# Nanobody substitutions against a Mesorhizobium DUF72 domain-containing protein

Target, the DUF72 domain-containing protein: MEKHRCFVGTAGWGIPSRYKDLFPGSGAHLERYSGRLAGVEINSSFYKPHRRETYERWTHSVPEDFRFCVKVPRAVTHEHRLADCEDLIGAFLGQAGGLGRKLAVLLVQLPPSLSFEPRVTEEFFGLLRKQTGSKIACEPRHASWFEQDADALLTGFRVARVAADPARVPAAATPSGWPGLVYFRLHGAPRIYYSDYDTDSLIAIRQRLDAASAAGAEVWCIFDNTVKGHALGNALAIDVMAPQITFNSRNARPSATRLYPNAAQSTVR

Starting nanobody, numbered sequentially along the chain: EVQLVESGGGLVQAGGSLRLSCVASGITVKLRAMAWYRQPPGNERDWVATILLERLMYADSVKGRFTVSRDNAKNTLYLQMNSLEPEDTATYYCWDQRSRIWGQGTLVTVSS

Predicted structure:
């Protein structure tokens, strides 16, 4: 089975009422979501642990080509600040491992106050690499992580650095770290978590996804502007700009699910 | 079964206009995220325009000249193309996101 190379989705799988008709069916929200989008970021894991059986139920409710990203718990990143995490990581991986082969990415989002500490960071990602073969994306938010030392350490552990919008520092807008994964987290601007991305922004985002995919990376694009329900509409709009190849069309043969570099340039607004 | 049938292509002089239609069966166009693509001779398919509920989006190369719309009573998606240029010459395809089905295409040729 051919793998998706670009996963566009949202943080969580809520379906706001204005989008219900685009996600038909009588099943649970995740099942309906997975009929239209091929990836999702599980964020509830940040706030509370889920039992392994919950992850097993989720993975069984979605198609074989669907993939999950799971956010590492707050206890690891925000409370322990990456230190002394052996038991926490073991418990988390035991739980999230219920996703099986559909667990694609672990997201390590750091608090804005957590500065880069080389020894702590090396120990943490060393521990994580020993326990999982999953791809890892790190979203640091303190300026000290955007220097050469931090970037080299992430790359050495095969950890991608998240491209975030809005960016707390200019470098945070650009993906870096390990080049095999490019992970975009789009929180909404100008009102973080609230704002709907306008058409110009969505076209620009699509172009960045296409460029990263053309360079050979697995690409994730996650909309986290969920407070007013805009994330799902933004994800659908991006997905429509780059259709997947390989339906057995009765009327036509698509040429390829090839993403065009520079497929569009937006000048609106 | 989902079927999309494009029509309205033809030969037009630069500066002219055409309206393309995509008649759908097996789906309700009001309830779909749908798009127009075009394939210039010898090239890959390029995204042209999208309609997603009330959101209309256009590639930069066609913005201000092309308008996507739909007529829900006729279950038809439209592409109004104005101020046509020779580089708009392509086979134009209608596409439905949910089914991933393409239409057969309709050829537009813009002569100078």
């Amino acid at each position: 089975m051919e793998k998706h190379r670009c996963f566009v989705g949202t943080a969580g799988w809520g379906i706001p009422s204005r989008y219900k008709d685009l996600f038909p069916g009588s099943g649970a929200h995740l099942e309906r979501y997975s009929g239209r989008l091929a990836g999702v970021e599980i964020n509830s894991s940040f706030y509370k642990p889920h039992r392994r059986e919950t992850y097993e139920r989720w993975t069984h409710s979605v198609p074989e080509d669907f993939r999950f990203c799971v956010k590492v718990p707050r206890a690891v990143t925000h409370e322990h600040r990456l230190a002394d995490c052996e038991d926490l990581i073991g418990a988390f991986l035991g739980q999230a491992g219920g996703l099986g082969r559909k667990l694609a990415v672990l997201l390590v989002q750091l608090p804005p106050s957590l500065s880069f500490e080389p020894r702590v960071t090396e120990e943490f990602f060393g521990l994580l690499r020993k326990q999982t073969g999953s791809k890892i994306a790190c979203e640091p938010r303190h300026a000290s992580w955007f220097e050469q030392d931090a970037d080299a350490l992430l790359t050495g552990f095969r950890v991608a650095r998240v491209a975030a919008d809005p960016a707390r520092v200019p470098a945070a807008a650009t993906p870096s770290g390990w080049p095999g994964l490019v992970y975009f987290r789009l929180h909404g601007a100008p009102r973080i978590y609230y704002s709907d991305y306008d058409t110009d922004s969505l076209i620009a985002i699509r172009q960045r996804l296409d460029a990263a995919s053309a360079a050979g990376a697995e690409v994730w694009c996650i909309f986290d502007n969920t407070v007013k329900g805009h994330a799902l509409g933004n994800a659908l709009a991006i997905d429509v700009m780059a259709p997947q190849i390989t339906f057995n069309s009765r009327n036509a043969r698509p040429s390829a699910t090839r993403l065009y570099p520079n497929a569009a340039q937006s000048t609106v607004r | 079964e989902v079927q999309l049938v494009e029509s309205g292509g033809g030969l037009v002089q630069a500066g002219g206009s055409l309206r393309l239609s995509c008649v759908a069966s097996g789906i309700t166009v009001k309830l779909r995220a749908m798009a127009w693509y075009r394939q210039p001779p010898g090239n890959e398919r390029d995204w042209v325009a999208t309609i997603l509920l009330e959101r209309l989006m256009y590639a930069d190369s066609v913005k201000g000249r092309f308008t996507v719309s739909r007529d829900n009573a006729k279950n038809t998606l439209y592409l109004q193309m104005n101020s046509l240029e020779p580089e708009d010459t392509a086979t134009y395809y209608c596409w439905d996101q949910r089914s991933r089905i393409w239409g057969q295409g309709t050829l537009v040729t813009v002569s100078s």

All structures and binding changes described here were computed predictions, not measurements.

## 1. A33V

A33 in the nanobody's CDR1 only grazed target L22 and V240. Replacing it with valine was predicted to stabilize the complex, and this mutant became the current lead. V33 packed against both residues, probably because its two extra methyl groups filled a hydrophobic gap. The pose shifted, and binder Q97 stopped packing against V240.

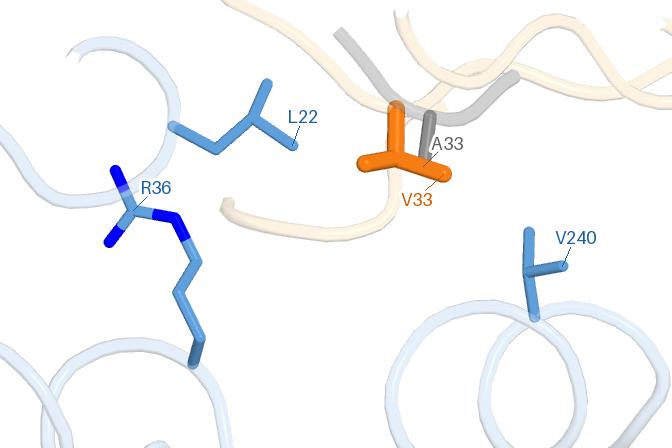
A33V with target L22, R36 and V240, showing the old side chain in gray, the new one in orange and target residues in blue. Here and below, any dashes link polar atoms that lie close in one sampled model; the text follows the consensus of the predictions, so the two can differ.

## 2. L31K

L31 in CDR1 lay against target D21. Lysine here was predicted to stabilize the complex greatly and was kept. K31 itself only brushed target L22, so the gain may have come from the accompanying change of pose. Binder D60 and W95 gained hydrogen bonds to target Q207 and the N251 backbone, respectively, and binder R98 escaped a like-charge approach to target R36, although Y37 and Q97 each lost a hydrogen bond.

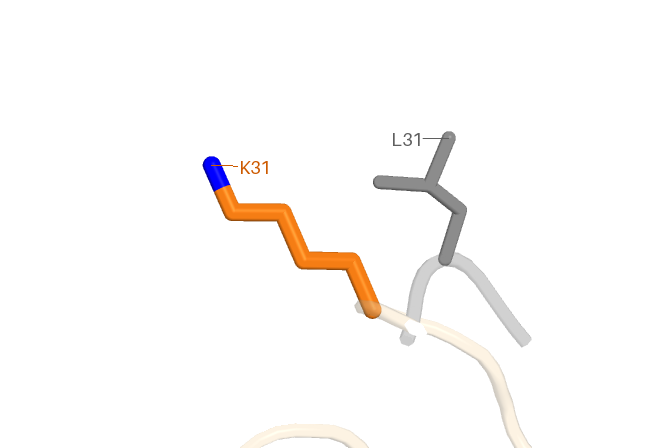
L31K, with the old binder laid onto the new pose.

## 3. L52F

L52 in CDR2 rested on the helical target residues L236 and A237. Phenylalanine was predicted to destabilize the complex severely, so leucine stayed. No reliable pose emerged to explain why; the larger ring may have been hard to accommodate in this background.

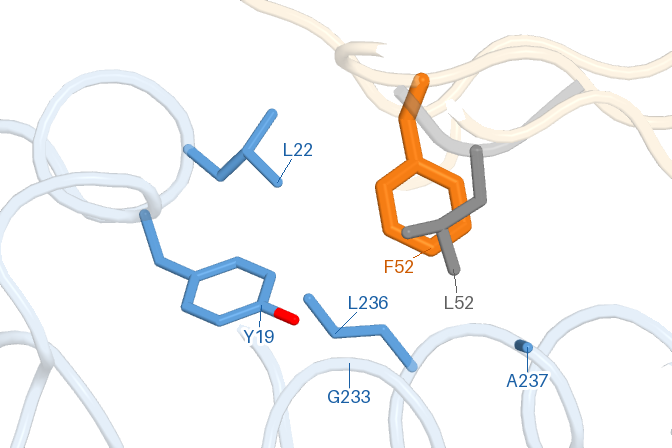
L52F with target Y19, L22, G233, L236 and A237.

## 4. R98N

R98 in CDR3 packed against target D21 and P24, and its backbone hydrogen-bonded to target R36. The asparagine mutant was predicted to destabilize the complex and was dropped. N98 contacted P24 and hydrogen-bonded to R36, so the cost probably lay elsewhere. The shifted pose lost the bonds to target Q207 and N251 and brought binder D60 near the similarly charged target D200.

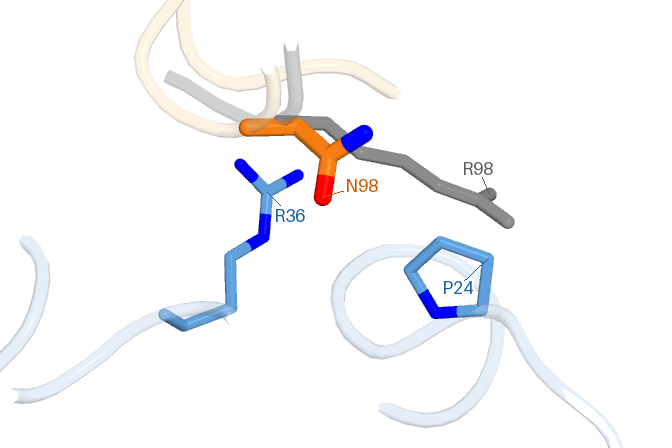
R98N with target P24 and R36, the old binder laid onto the new pose.

## 5. S99N

The backbone of S99 in CDR3 hydrogen-bonded to target R253. A large destabilization was predicted for asparagine, and the current lead was unchanged. N99 found no steady partner, and the bonds to target Q207 and N251 disappeared as the binder moved. The substitution may have altered the loop shape that supported this pose.

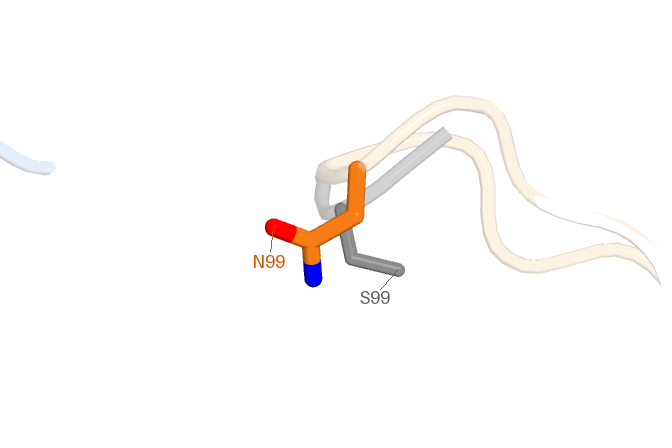
S99N, with the old binder laid onto the new pose.

## 6. R55L

R55 in CDR2 formed a salt bridge with target D196 and hydrogen bonds to target T199 and the Y197 backbone. Leucine was predicted to destabilize the complex strongly and was rejected. The mutant could not be placed with confidence. Leucine's side chain has neither charge nor hydrogen-bond donors, so the substitution probably removed a polar anchor on this target loop.

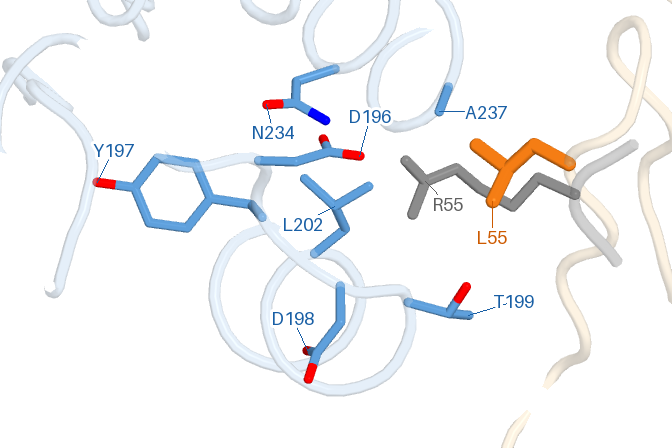
R55L with nearby target residues, including D196, Y197 and T199.

## 7. Q97N

In the current lead, Q97 in CDR3 hydrogen-bonded to the backbone of target L22. Shortening it to asparagine was predicted to destabilize the complex markedly, so glutamine remained. N97 made only glancing contact with target L22, R36 and V240, while binder W95 lost its hold on target N251. With one methylene fewer, the amide apparently could not reach its partner from this loop position.

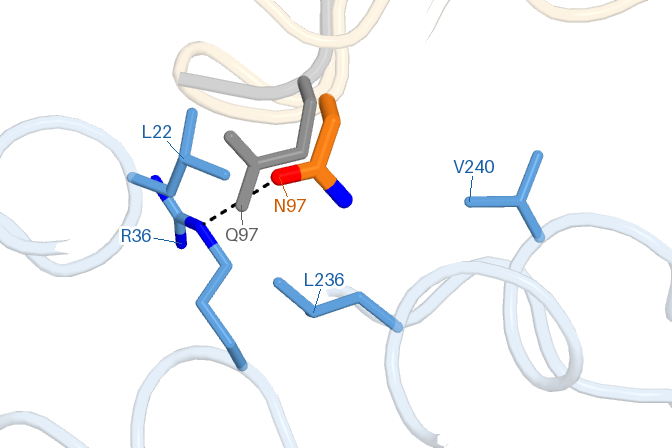
Q97N with target L22, R36, L236 and V240.

## 8. R32K, L53I, R55L and L56F

R32 in CDR1 lightly touched target L22. In CDR2, L53 packed against target Y19, R55 bonded to target D196, Y197 and T199, and L56 grazed T199. Together, the four substitutions were predicted to destabilize the complex severely, and none was kept. There was no dependable pose to inspect. R55L had been very damaging alone and could have accounted for the result, but the other three were not isolated.

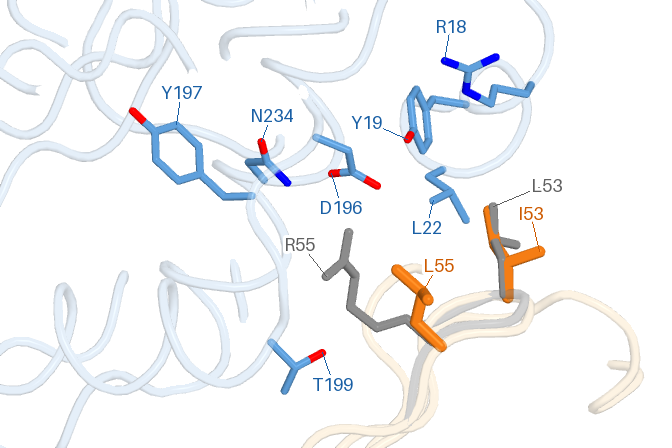
R55L and L53I with target residues including Y19, L22 and D196, the mutant laid onto the earlier design's pose.

## 9. R32T

Binder R32 still made only marginal contact with target L22. Threonine was predicted to stabilize the complex, making this mutant the current lead. T32 hydrogen-bonded to target R36, and a small neutral hydroxyl group plausibly suited that neighbor better than a second arginine did. In the shifted pose, binder Y37 regained a bond to the target A242 backbone, although the bonds to target Q207 and N251 were lost and binder D60 approached target D200.

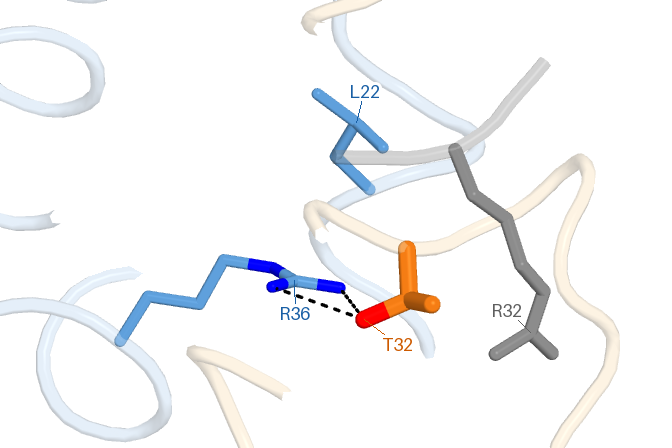
R32T with target L22 and R36.

## 10. L52F, Q97N, R98N and S99N

Binder L52 sat on target L236 and A237. In CDR3, Q97 now hydrogen-bonded to target R36 and D239, R98 lay against target P24 and the like-charged R36, and S99 had no steady contact. The combination was predicted to stabilize the complex, and all four substitutions were carried forward.

F52 covered a wider patch, adding target L22 and G233. N97 bonded to D239 and packed against target V240, N98 touched R36 without charge repulsion, and N99 remained free. Binder T32 and R55 lost their hydrogen bonds to target R36 and Y197, respectively.

Each substitution had been unfavorable alone, before R32T was present. Broader packing and less repulsion may explain the gain, but neither the individual contributions nor the influence of T32 could be separated.

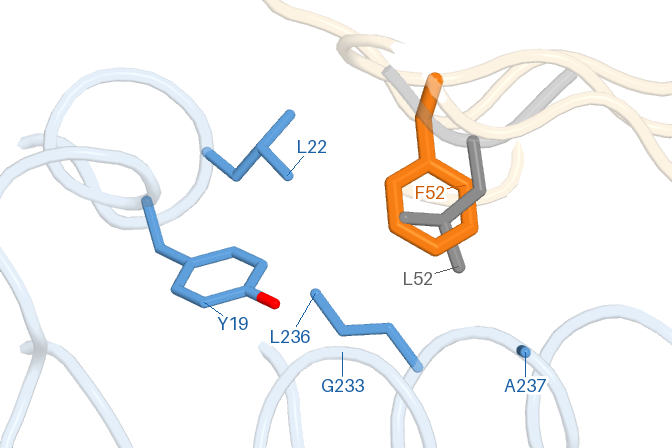
L52F in the combined mutant, with target Y19, L22, G233, L236 and A237.

## 11. N97D

Binder N97 hydrogen-bonded to target D239 and lay against V240. Aspartate, similar in shape but negatively charged, was predicted to destabilize the complex and was not adopted. D97 gained a salt bridge with target R36 but also sat close to the acidic D239, and binder F52 came off target L236. The repulsion and lost packing probably outweighed the new ion pair.

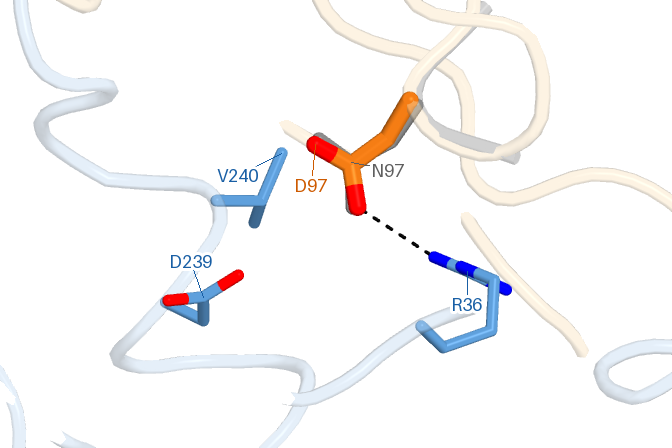
N97D with target R36, D239 and V240.

## 12. T32W

By now, T32 in CDR1 only skimmed target L22. The prediction for tryptophan was a strongly destabilized complex, so threonine stayed. Despite its size, W32 made no closer contact with L22. The pose shifted, separating binder L53 from L22 and breaking the bond from binder N97 to target D239. The bulky ring seemingly displaced useful contacts without adding its own.

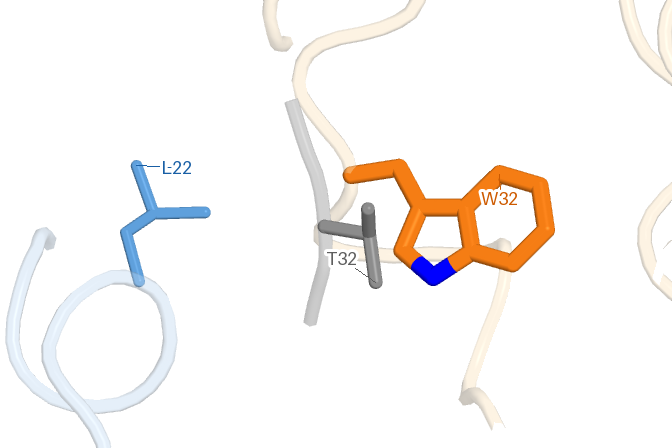
T32W with target L22.

## 13. K31I

K31 in CDR1 now packed against target D21. Isoleucine was predicted to leave the stability of the complex essentially unchanged, and the current lead kept lysine. I31 made the same contact despite a shift in pose, suggesting that a positive charge here mattered little in this background.

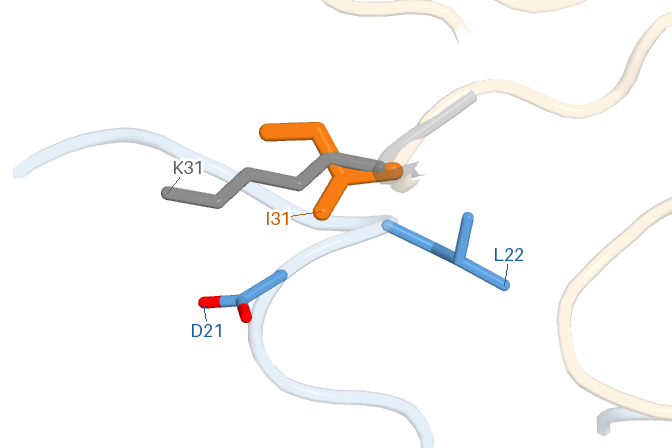
K31I with target D21 and L22.

## 14. N97Q

Binder N97 still bonded to target D239 and rested on V240. Restoring glutamine was predicted to destabilize the complex, so asparagine was retained. Q97 preserved both contacts, but binder R100 lost its salt bridge with D239, and binder F52 lost its packing against target G233. The extra methylene may have disturbed those interactions.

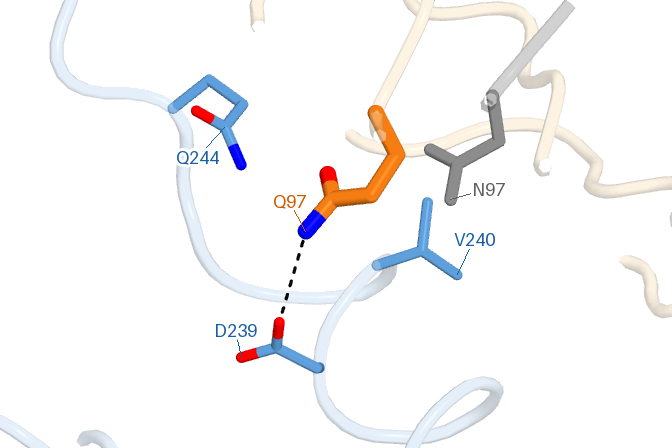
N97Q with target D239, V240 and Q244.

## Resulting design

The best design overall was mutant 10: EVQLVESGGGLVQAGGSLRLSCVASGITVKKTVMAWYRQPPGNERDWVATIFLERLMYADSVKGRFTVSRDNAKNTLYLQMNSLEPEDTATYYCWDNNNRIWGQGTLVTVSS

It carried L31K, R32T, A33V, L52F, Q97N, R98N and S99N. Together these were predicted to stabilize the complex greatly relative to the start, and the interface was modelled with confidence.

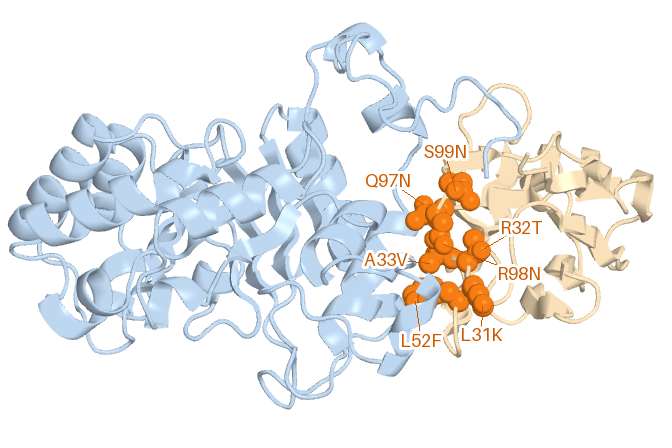
The whole final complex, with the target in pale blue, the binder in pale orange and side chains that differ from the start as orange spheres.

## What the predictions favored

The predictions favored hydrophobic coverage of the target's helical surface around Y19, L22, I203, L236, A237, V240 and M241. Binder V33, W47, T50, F52, L53 and M57 supplied it, with valine preferred over alanine at 33. Polar anchors completed the interface: binder R55, K63 and R100 paired with target D196, D200 and D239, respectively, and binder Y37 bonded to the target backbone. Of these anchors, only R55 was probed.

Near target R36 and D239, compact neutral polar side chains fared best in the end: threonine at binder position 32 and asparagine at 97 and, within the combination, 98. Position 31 accepted either lysine or isoleucine.

The predictions argued against leucine at 55, tryptophan at 32 and an acid at 97 beside target D239. They also argued against treating substitutions as independent, since F52, N97, N98 and N99 were favored as a set on the T32 background but disfavored singly on the earlier one.